# Substitutions in a nanobody against an Endozoicomonas OB-fold protein

The binder covers a surface near the C-terminal end of the target sequence, where loops offer hydrophobic side chains and an exposed backbone. The target is a bacterial OB-fold domain-containing protein from Endozoicomonas, and the binder is a nanobody (VHH). All structures and outcomes here are computed predictions, untested by experiment.

Target sequence: MKGLFFSGLCLLSLPAFSENYFPLPSPVASSEAHDYKKQSIDQVIEKSDDEELVRLSGQIIKKLKCSTYLFRDKTGEIQIQIEDDDIPQKGLLFGSPTIIKGEVTKNPSKPIVVEAEKIRYIF

Starting binder: QVQLVESGGGLVQPGGSLRLSCAASGFTFSSKAMSWVRQAPGEGFEWVSSISPGGETKDGDSAKGRFTTSRDDAKNTLYLQMSNLQPEDTGVYYCATSNEEEEPGSLDSWGQGTQVTVSS

Folding the sequences together gives this model.
């Protein structure tokens, strides 16, 4: 389930073991560490596309509801979604300078969310 | 084996002061950033402050102006001087550090904590 080859298990419907693991097309696969574009919250809201990979720098302020948190930087606030498996056993650290790497989800009928994939505190 | 042991907590009246210590062992203390984190009853963890290997501090909003973080690398000890304590400062105070220097992502090693209670 680690990101790279298989999500979640379920399953997935198809027989498809499309997961026959070809080597990734590029050993610049380390580029996974460089796929995230640095953006401020207002830039994400104004011009990021759905499914775009972004790197935010700010603070986690509070939990809003299950798996959803408020994240703030100097330009605004945005909802981030953090799966329980990505939360340390001690829990999230509120108020700390934090980098979030994740994927933008834009749906016209809902608030914009960044689905967090990595969380890093800056000390 | 990393070990962090906090001490110095206790019961104080509002406006009072306490000095917390964290004795560290099992790693090169002088090369690691150290943090203070607290947890009030029934709440999540709140970052209080951090101090770099070079002694530069960063303070969370609750600590600015009232708490001073310092380190003594010769004694492998982290300190938190707290002043003008208020009931909202009540909680368990932990020292913590990360296991990874180049990819810090979480506070991986924590002490058991020391209780601070501010009550009149």
């Amino acid at each position: 389930m680690k990101g790279l080859f298989f999500s979640g298990l379920c399953l997935l419907s198809l027989p498809a073991f499309s997961e026959n693991y070809f080597p990734l097309p590029s050993p610049v696969a380390s580029s996974e560490a460089h796929d995230y574009k640095k953006q401020s919250i207002d830039q994400v809201i104004e011009k990021s596309d759905d499914e775009e990979l972004v790197r935010l720098s700010g603070q986690i302020i509070k939990k809003l509801k299950c798996s959803t948190y408020l994240f703030r930087d100097k330009t605004g606030e945005i909802q981030i979604q953090i799966e329980d498996d990505d939360i340390p056993q001690k829990g999230l650290l509120f108020g700390s300078p934090t980098i979030i790497k994740g994927e933008v989800t834009k749906n016209p009928s809902k608030p914009i969310v960044v689905e967090a994939e990595k969380i890093r505190y800056i000390f | 084996q990393v070990q962090l042991v906090e001490s110095g907590g206790g019961l104080v009246q509002p406006g009072g002061s306490l000095r917390l210590s964290c004795a560290a062992s099992g790693f090169t203390f002088s090369s690691k950033a150290m943090s203070w984190v607290r947890q009030a009853p029934g709440e999540g963890f709140e970052w209080v402050s951090s101090i770099s290997p070079g002694g530069e501090t960063k303070d969370g909003d609750s600590a600015k102006g009232r708490f001073t973080t310092s380190r003594d690398d010769a004694k492998n000890t982290l300190y938190l001087q707290m002043s003008n304590l208020q009931p909202e400062d009540t909680g368990v105070y932990y020292c913590a550090t990360s296991n990874e220097e180049e990819e810090p992502g979480s506070l991986d090693s924590w002490g058991q904590g020391t209780q601070v209670t501010v009550s009149s």

Numbering is sequential along each chain, not by an antibody scheme. At the start, the binder's framework supplies much of the interface. Its F45 and W47 make backbone hydrogen bonds with target F94, V37 meets target L93, and F45 and W110 lie against target K90. Binder W47 also covers target L93, S96, P97 and F123, the last together with S50 of CDR2 and L107 of CDR3. Each mutant is compared with the template, the best design so far, and all substitutions are in the binder.

1. Taken alone, E to D at position 103 may well bind the target much more tightly than the starting template, according to the prediction. In CDR3, the glutamate has no steady partner, while the shorter aspartate grazes target R120. An acid suits an arginine, but so light a contact does not explain so large a gain. D103 is carried forward.

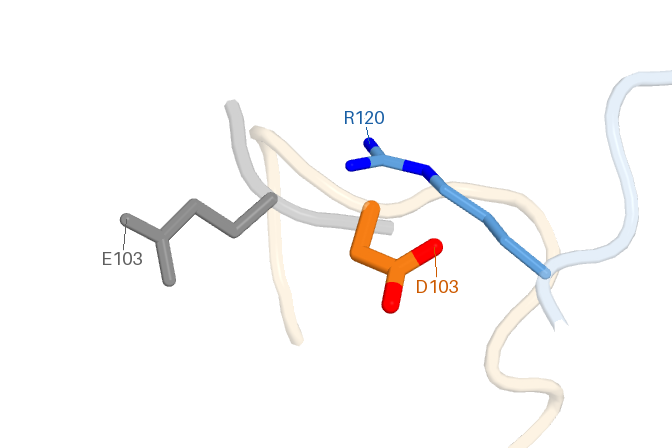
E to D at 103 near target R120, with the old side chain gray, the new one orange and the target blue. Only one of the repeated predictions is pictured each time, with dashes for its possible hydrogen bonds; the description keeps to bonds found in a majority of the models.

2. When S to K at 35, E to R at 102, G to R at 105 and L to F at 107 are introduced, the predicted complex is much weaker. K35 in CDR1 gains hydrogen bonds to target S96 and I122, but the binder shifts. Position 102 loses its backbone hydrogen bond to target R120, and binder residues 47 and 107 stop packing against target F123. New hydrogen bonds need not repay lost contacts, and the template stays.

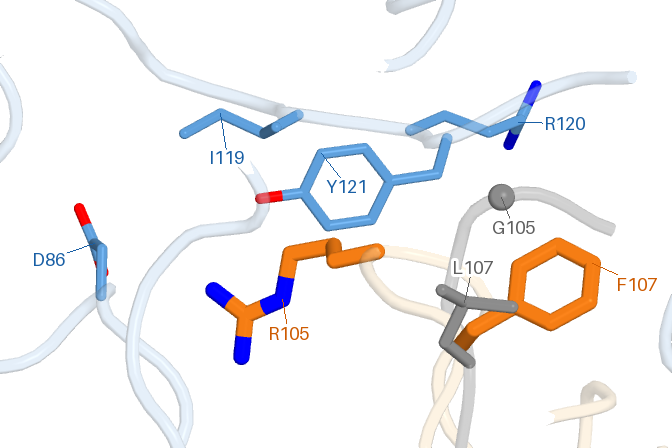
G to R at 105 and L to F at 107, with target D86, R120 and Y121.

3. The expected effect on affinity of K to Q at 58, E to D at 101, P to G at 104 and G to A at 105 is beneficial. D101 forms salt bridges with target K118 and R120, while A105 pairs its backbone with target Y121 and rests on target F123. The pose moves, with binder F45 gaining contacts and W47 losing some, and D103 now bridges to target K101 and K118. CDR3 appears better matched to these basic strands, though no single substitution can be credited. All four enter the template.

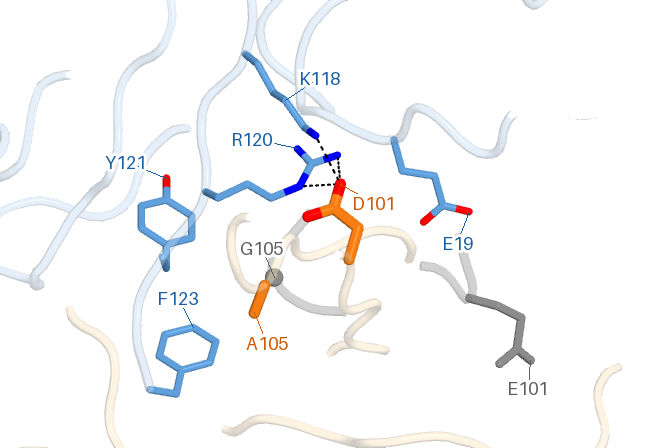
G to A at 105 and E to D at 101, with target K118, R120, Y121 and F123.

4. Set Q to L at 58, S to L at 98, D to E at 101 and S to T at 106 against the template, and the predicted advantage goes to the template. L98 reaches target F123, but E101 lacks the aspartate's salt bridges to target K118 and R120. The charge is the same, so side-chain length may matter.

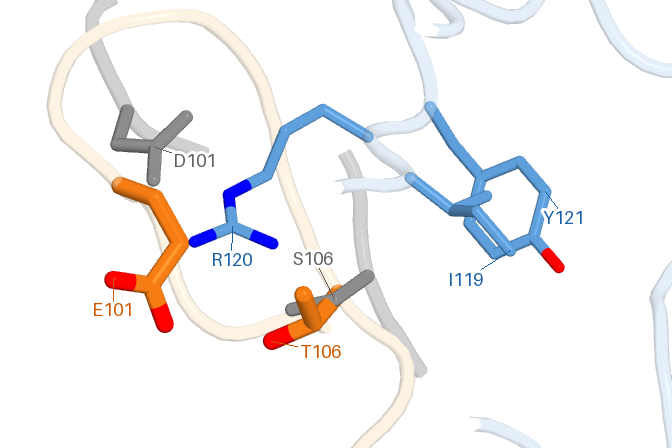
D to E at 101 and S to T at 106, with target I119, R120 and Y121.

5. Taken together, S to N at 50, Q to E at 58, G to V at 104 and A to G at 105 are predicted to loosen binding greatly. N50 packs against target F123, but positions 58 and 105 let go of it. The backbone bond to target Y121 also disappears as the pose shifts, plausibly costing CDR3 an anchor.

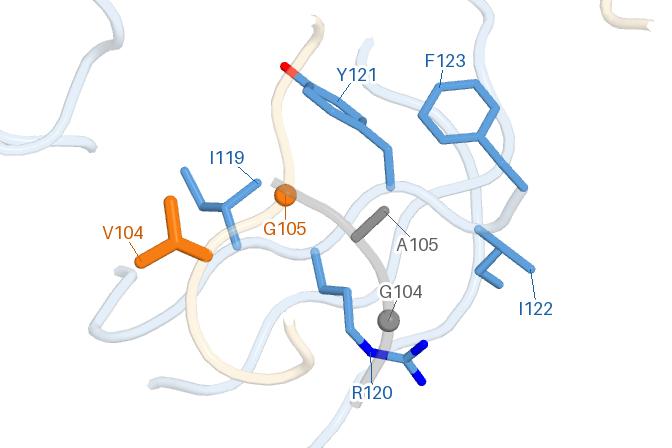
A to G at 105 and G to V at 104, with target I119, Y121 and F123.

6. With D to I at 101, D to Y at 103, G to I at 104 and A to I at 105, the modelled complex is much weaker. The salt bridges of both aspartates vanish, along with the backbone bond to target Y121. Y103 still leans on target K118, but bulk seems a poor substitute for charge.

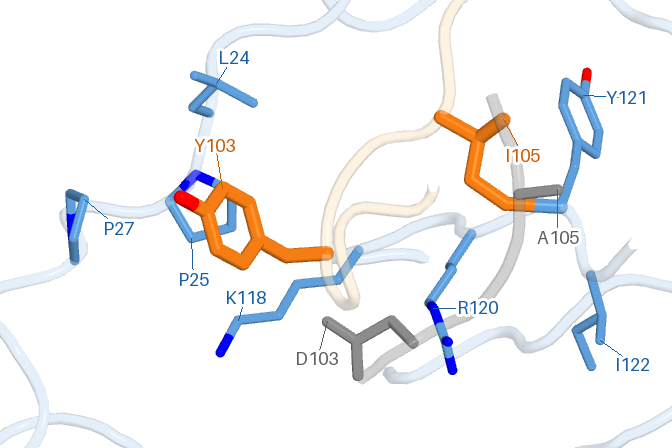
D to Y at 103 and A to I at 105, with target K118, R120 and Y121.

7. For S to E at 50, N to K at 99, D to Y at 101 and S to M at 106, the expected effect on affinity is detrimental. M106 spreads over target P88, R120 and Y121. Y101 keeps contact with target R120 but cannot form a salt bridge, and binder E102 loses its bridge to target K118. The lost charge pairs probably outweigh the added packing.

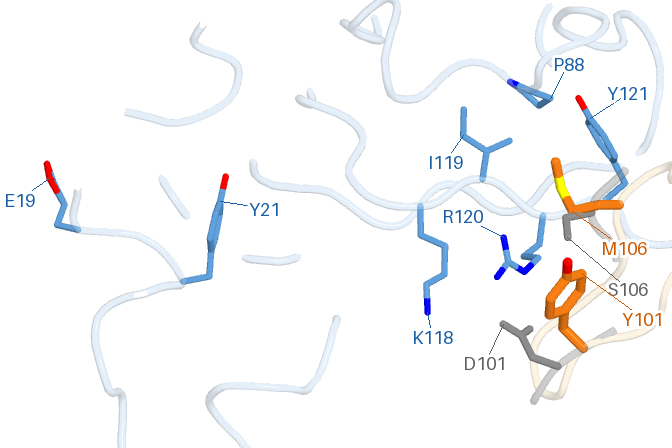
S to M at 106 and D to Y at 101, with target P88, K118, R120 and Y121.

8. Comparing S to T at 35, D to K at 103, G to M at 104 and L to I at 107 with the template, predicted binding strongly favors the template. Reversing the charge at 103 removes the bridges to target K101 and K118 and may repel these lysines. In the shifted pose, I107 meets target Y121 instead of L93 and F123.

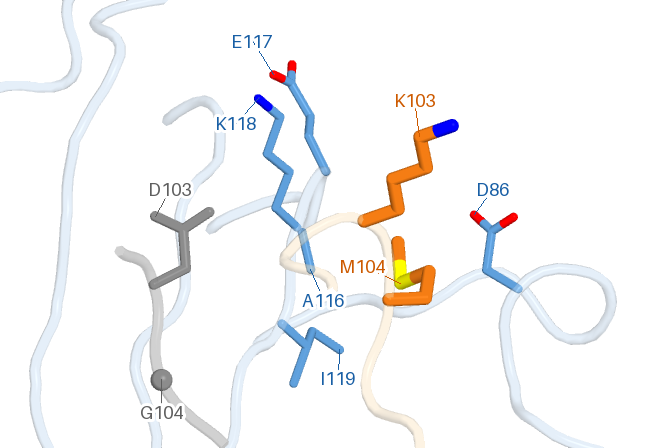
D to K at 103 and G to M at 104, with target D86, E117, K118 and I119.

9. The mutant with Q to N at 58, D to Y at 101, D to W at 103 and L to W at 107 is expected to bind much less tightly than the template. Both tryptophans find broad contact, but the binder moves and the aspartates' bridges to target K101, K118 and R120 are gone. Again, aromatic surface does not appear to replace charge pairing.

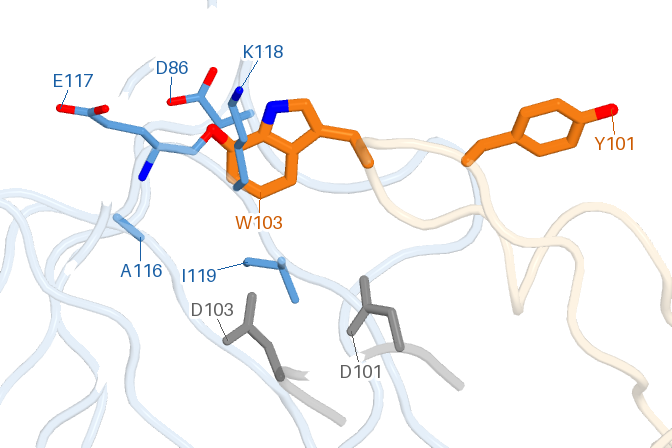
D to W at 103 and D to Y at 101, with target D86, E117, K118 and I119.

10. When P to T at position 53 is introduced, the predicted complex is about as tight as before. Neither residue at this CDR2 position makes steady contact with the target, which fits the neutral result. The template keeps proline.

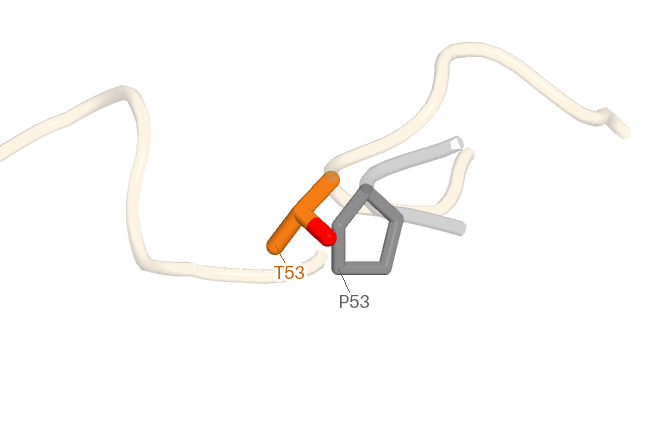
P to T at 53, with no target residue close enough to be drawn.

11. The computed effect on affinity of S to N at 35, E to D at 102, G to S at 104 and L to A at 107 is strongly detrimental. In the template, E102 bridges to target K118 and L107 rests on target L93 and F123. The mutant cannot be placed reliably on the target, so its contacts offer no explanation.

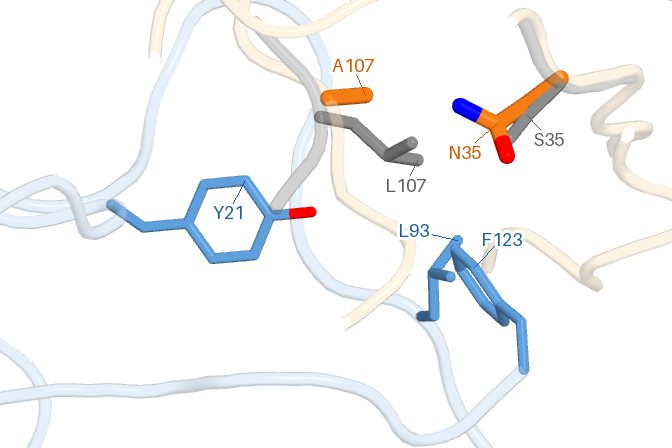
L to A at 107 and S to N at 35, laid onto the template's pose beside target Y21, L93 and F123.

12. Set S to T at 35, T to A at 57, S to V at 98 and S to T at 106 against the template, and the predicted advantage goes to the mutant. V98 in CDR3 adds a hydrophobic contact with target F123. Binder W47 regains its backbone bond to target F94 and settles on target G95 and S96. These gains may offset the bridges that binder D101 and E102 lose to target K118. No substitution is tested alone, and all four enter the template.

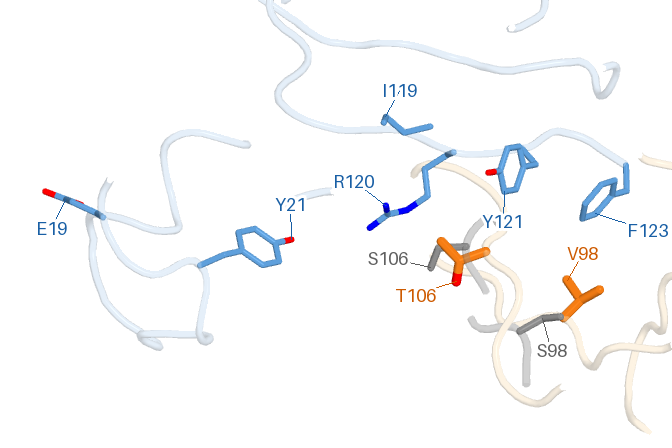
S to T at 106 and S to V at 98, with target R120, Y121 and F123.

13. Taken alone, L to I at position 107 is predicted to bind less tightly than the template. Both isomers contact target F123, but binder W47 loses its bond to target F94, and A105 its packing on target Y121. Branching nearer the backbone may disturb the neighboring fit.

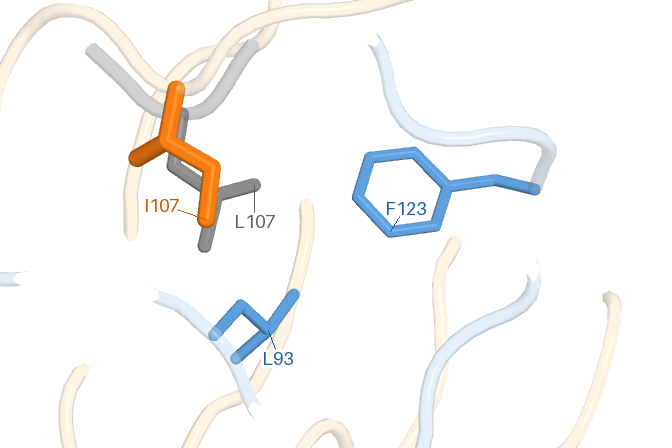
L to I at 107, with target L93 and F123.

14. When G to S at position 104 is introduced, the modelled complex is much weaker. Serine presses on target R120, which glycine only brushes, yet the pose shifts. Binder D101 loses its packing on that arginine, as W47 does on target F123. The loop probably needs glycine's small size or backbone freedom.

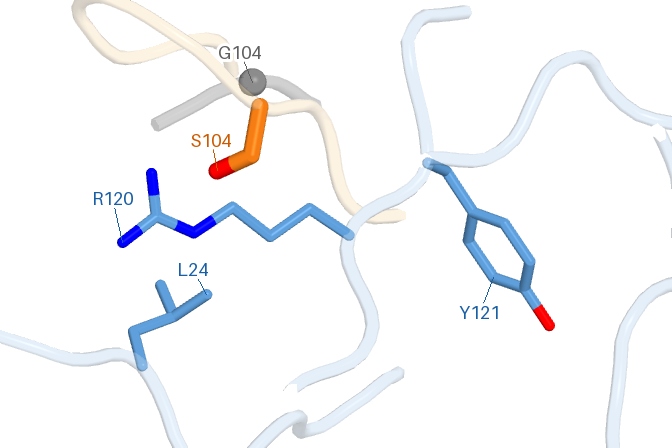
G to S at 104, with target L24, R120 and Y121.

15. For Q to R at 58, D to Y at 101, D to P at 103 and G to K at 104, the expected effect on affinity is strongly detrimental. R58 gains a hydrogen bond to the backbone of target F123, and the P103 backbone gains one to target R120. These apparently cannot make up for losing the glycine and both salt-bridging aspartates.

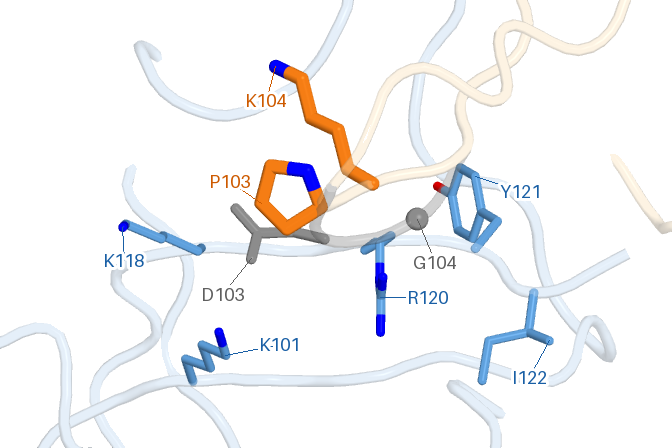
D to P at 103 and G to K at 104, with target K101, K118 and R120.

16. Comparing T to V at 35, D to G at 101, D to F at 103 and G to N at 104 with the template, predicted binding favors the template by a wide margin. V35 makes firmer contact with target F123, but G101 has no steady partner and F103 only skims target I119 and R120. The missing salt bridges are a likely cause, alongside the change at 104.

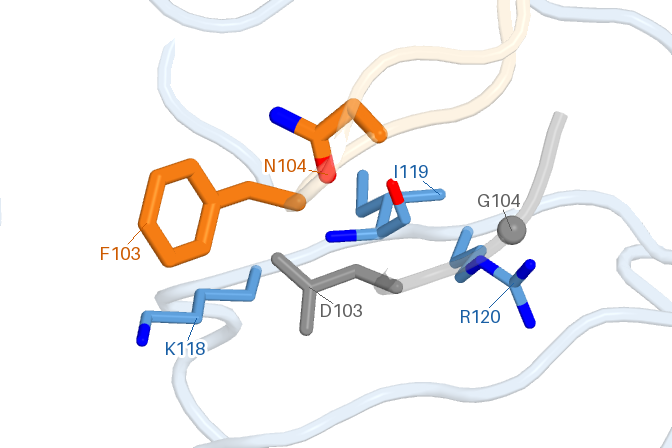
D to F at 103 and G to N at 104, with target K118, I119 and R120.

17. The mutant with D to K at 103, A to S at 105, T to A at 106 and L to Y at 107 is expected to bind much less tightly than the template. Y107 covers target L93, Y121 and F123, but positions 103 and 106 lose steady contact, and 105 loses its backbone bond to target Y121. CDR3 seems to slip from the strands as the pose changes.

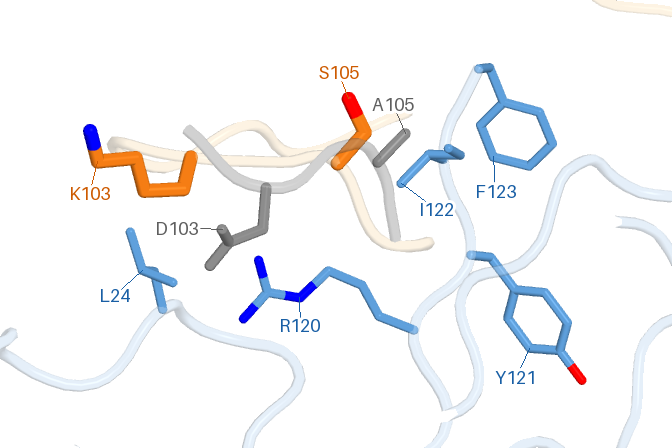
D to K at 103 and A to S at 105, with target R120, Y121 and F123.

18. When S to G at position 50 is introduced, the predicted complex is much weaker. This CDR2 serine lies against target F123, and glycine gives up the contact, although binder T35 closes in on the ring. A side chain here probably helps enclose target F123. Asparagine and glutamate also reach it, but appear only in combinations that fare worse.

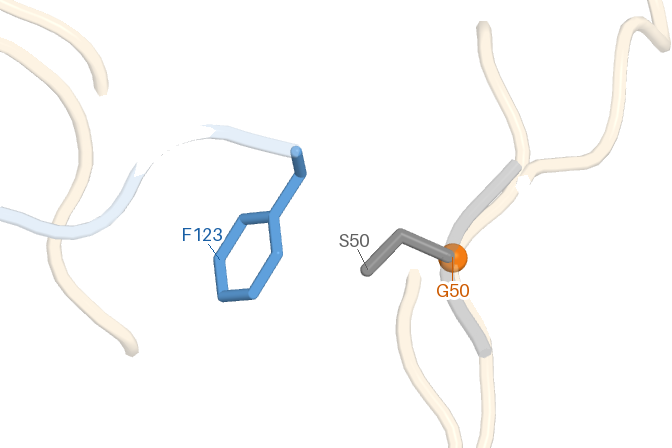
S to G at 50, with target F123.

The best design is mutant 12, which also carries the substitutions of mutants 1 and 3. It is predicted to bind far better than the start, with a confidently modelled interface.

Final binder: QVQLVESGGGLVQPGGSLRLSCAASGFTFSSKAMTWVRQAPGEGFEWVSSISPGGEAQDGDSAKGRFTTSRDDAKNTLYLQMSNLQPEDTGVYYCATVNEDEDGATLDSWGQGTQVTVSS

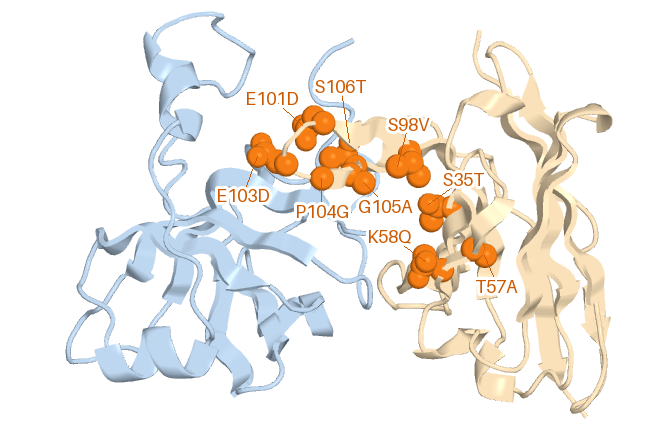
The final complex, with the target pale blue, the binder pale orange and side chains that differ from the start as orange spheres.

The predictions favor a binder that serves three parts of this target. Over the target loop from K90 to P97, they retain the hydrophobic framework residues V37, F45, W47 and W110, which no mutant varies. Around target F123, they favor close packing from binder W47, S50, Q58, V98, A105 and L107, with A105 also pairing its backbone with target Y121. Against target K101, K118 and R120, they favor short acids at binder positions 101 and 103, next to glycine at 104.

Single substitutions argue against removing the side chain at binder position 50, adding even a serine at 104, or exchanging leucine for isoleucine at 107. Combined substitutions argue, less directly, against positive or bulky residues in place of the aspartates. In these predictions, extra contact is a poor trade when it displaces CDR3 from the target's basic strands.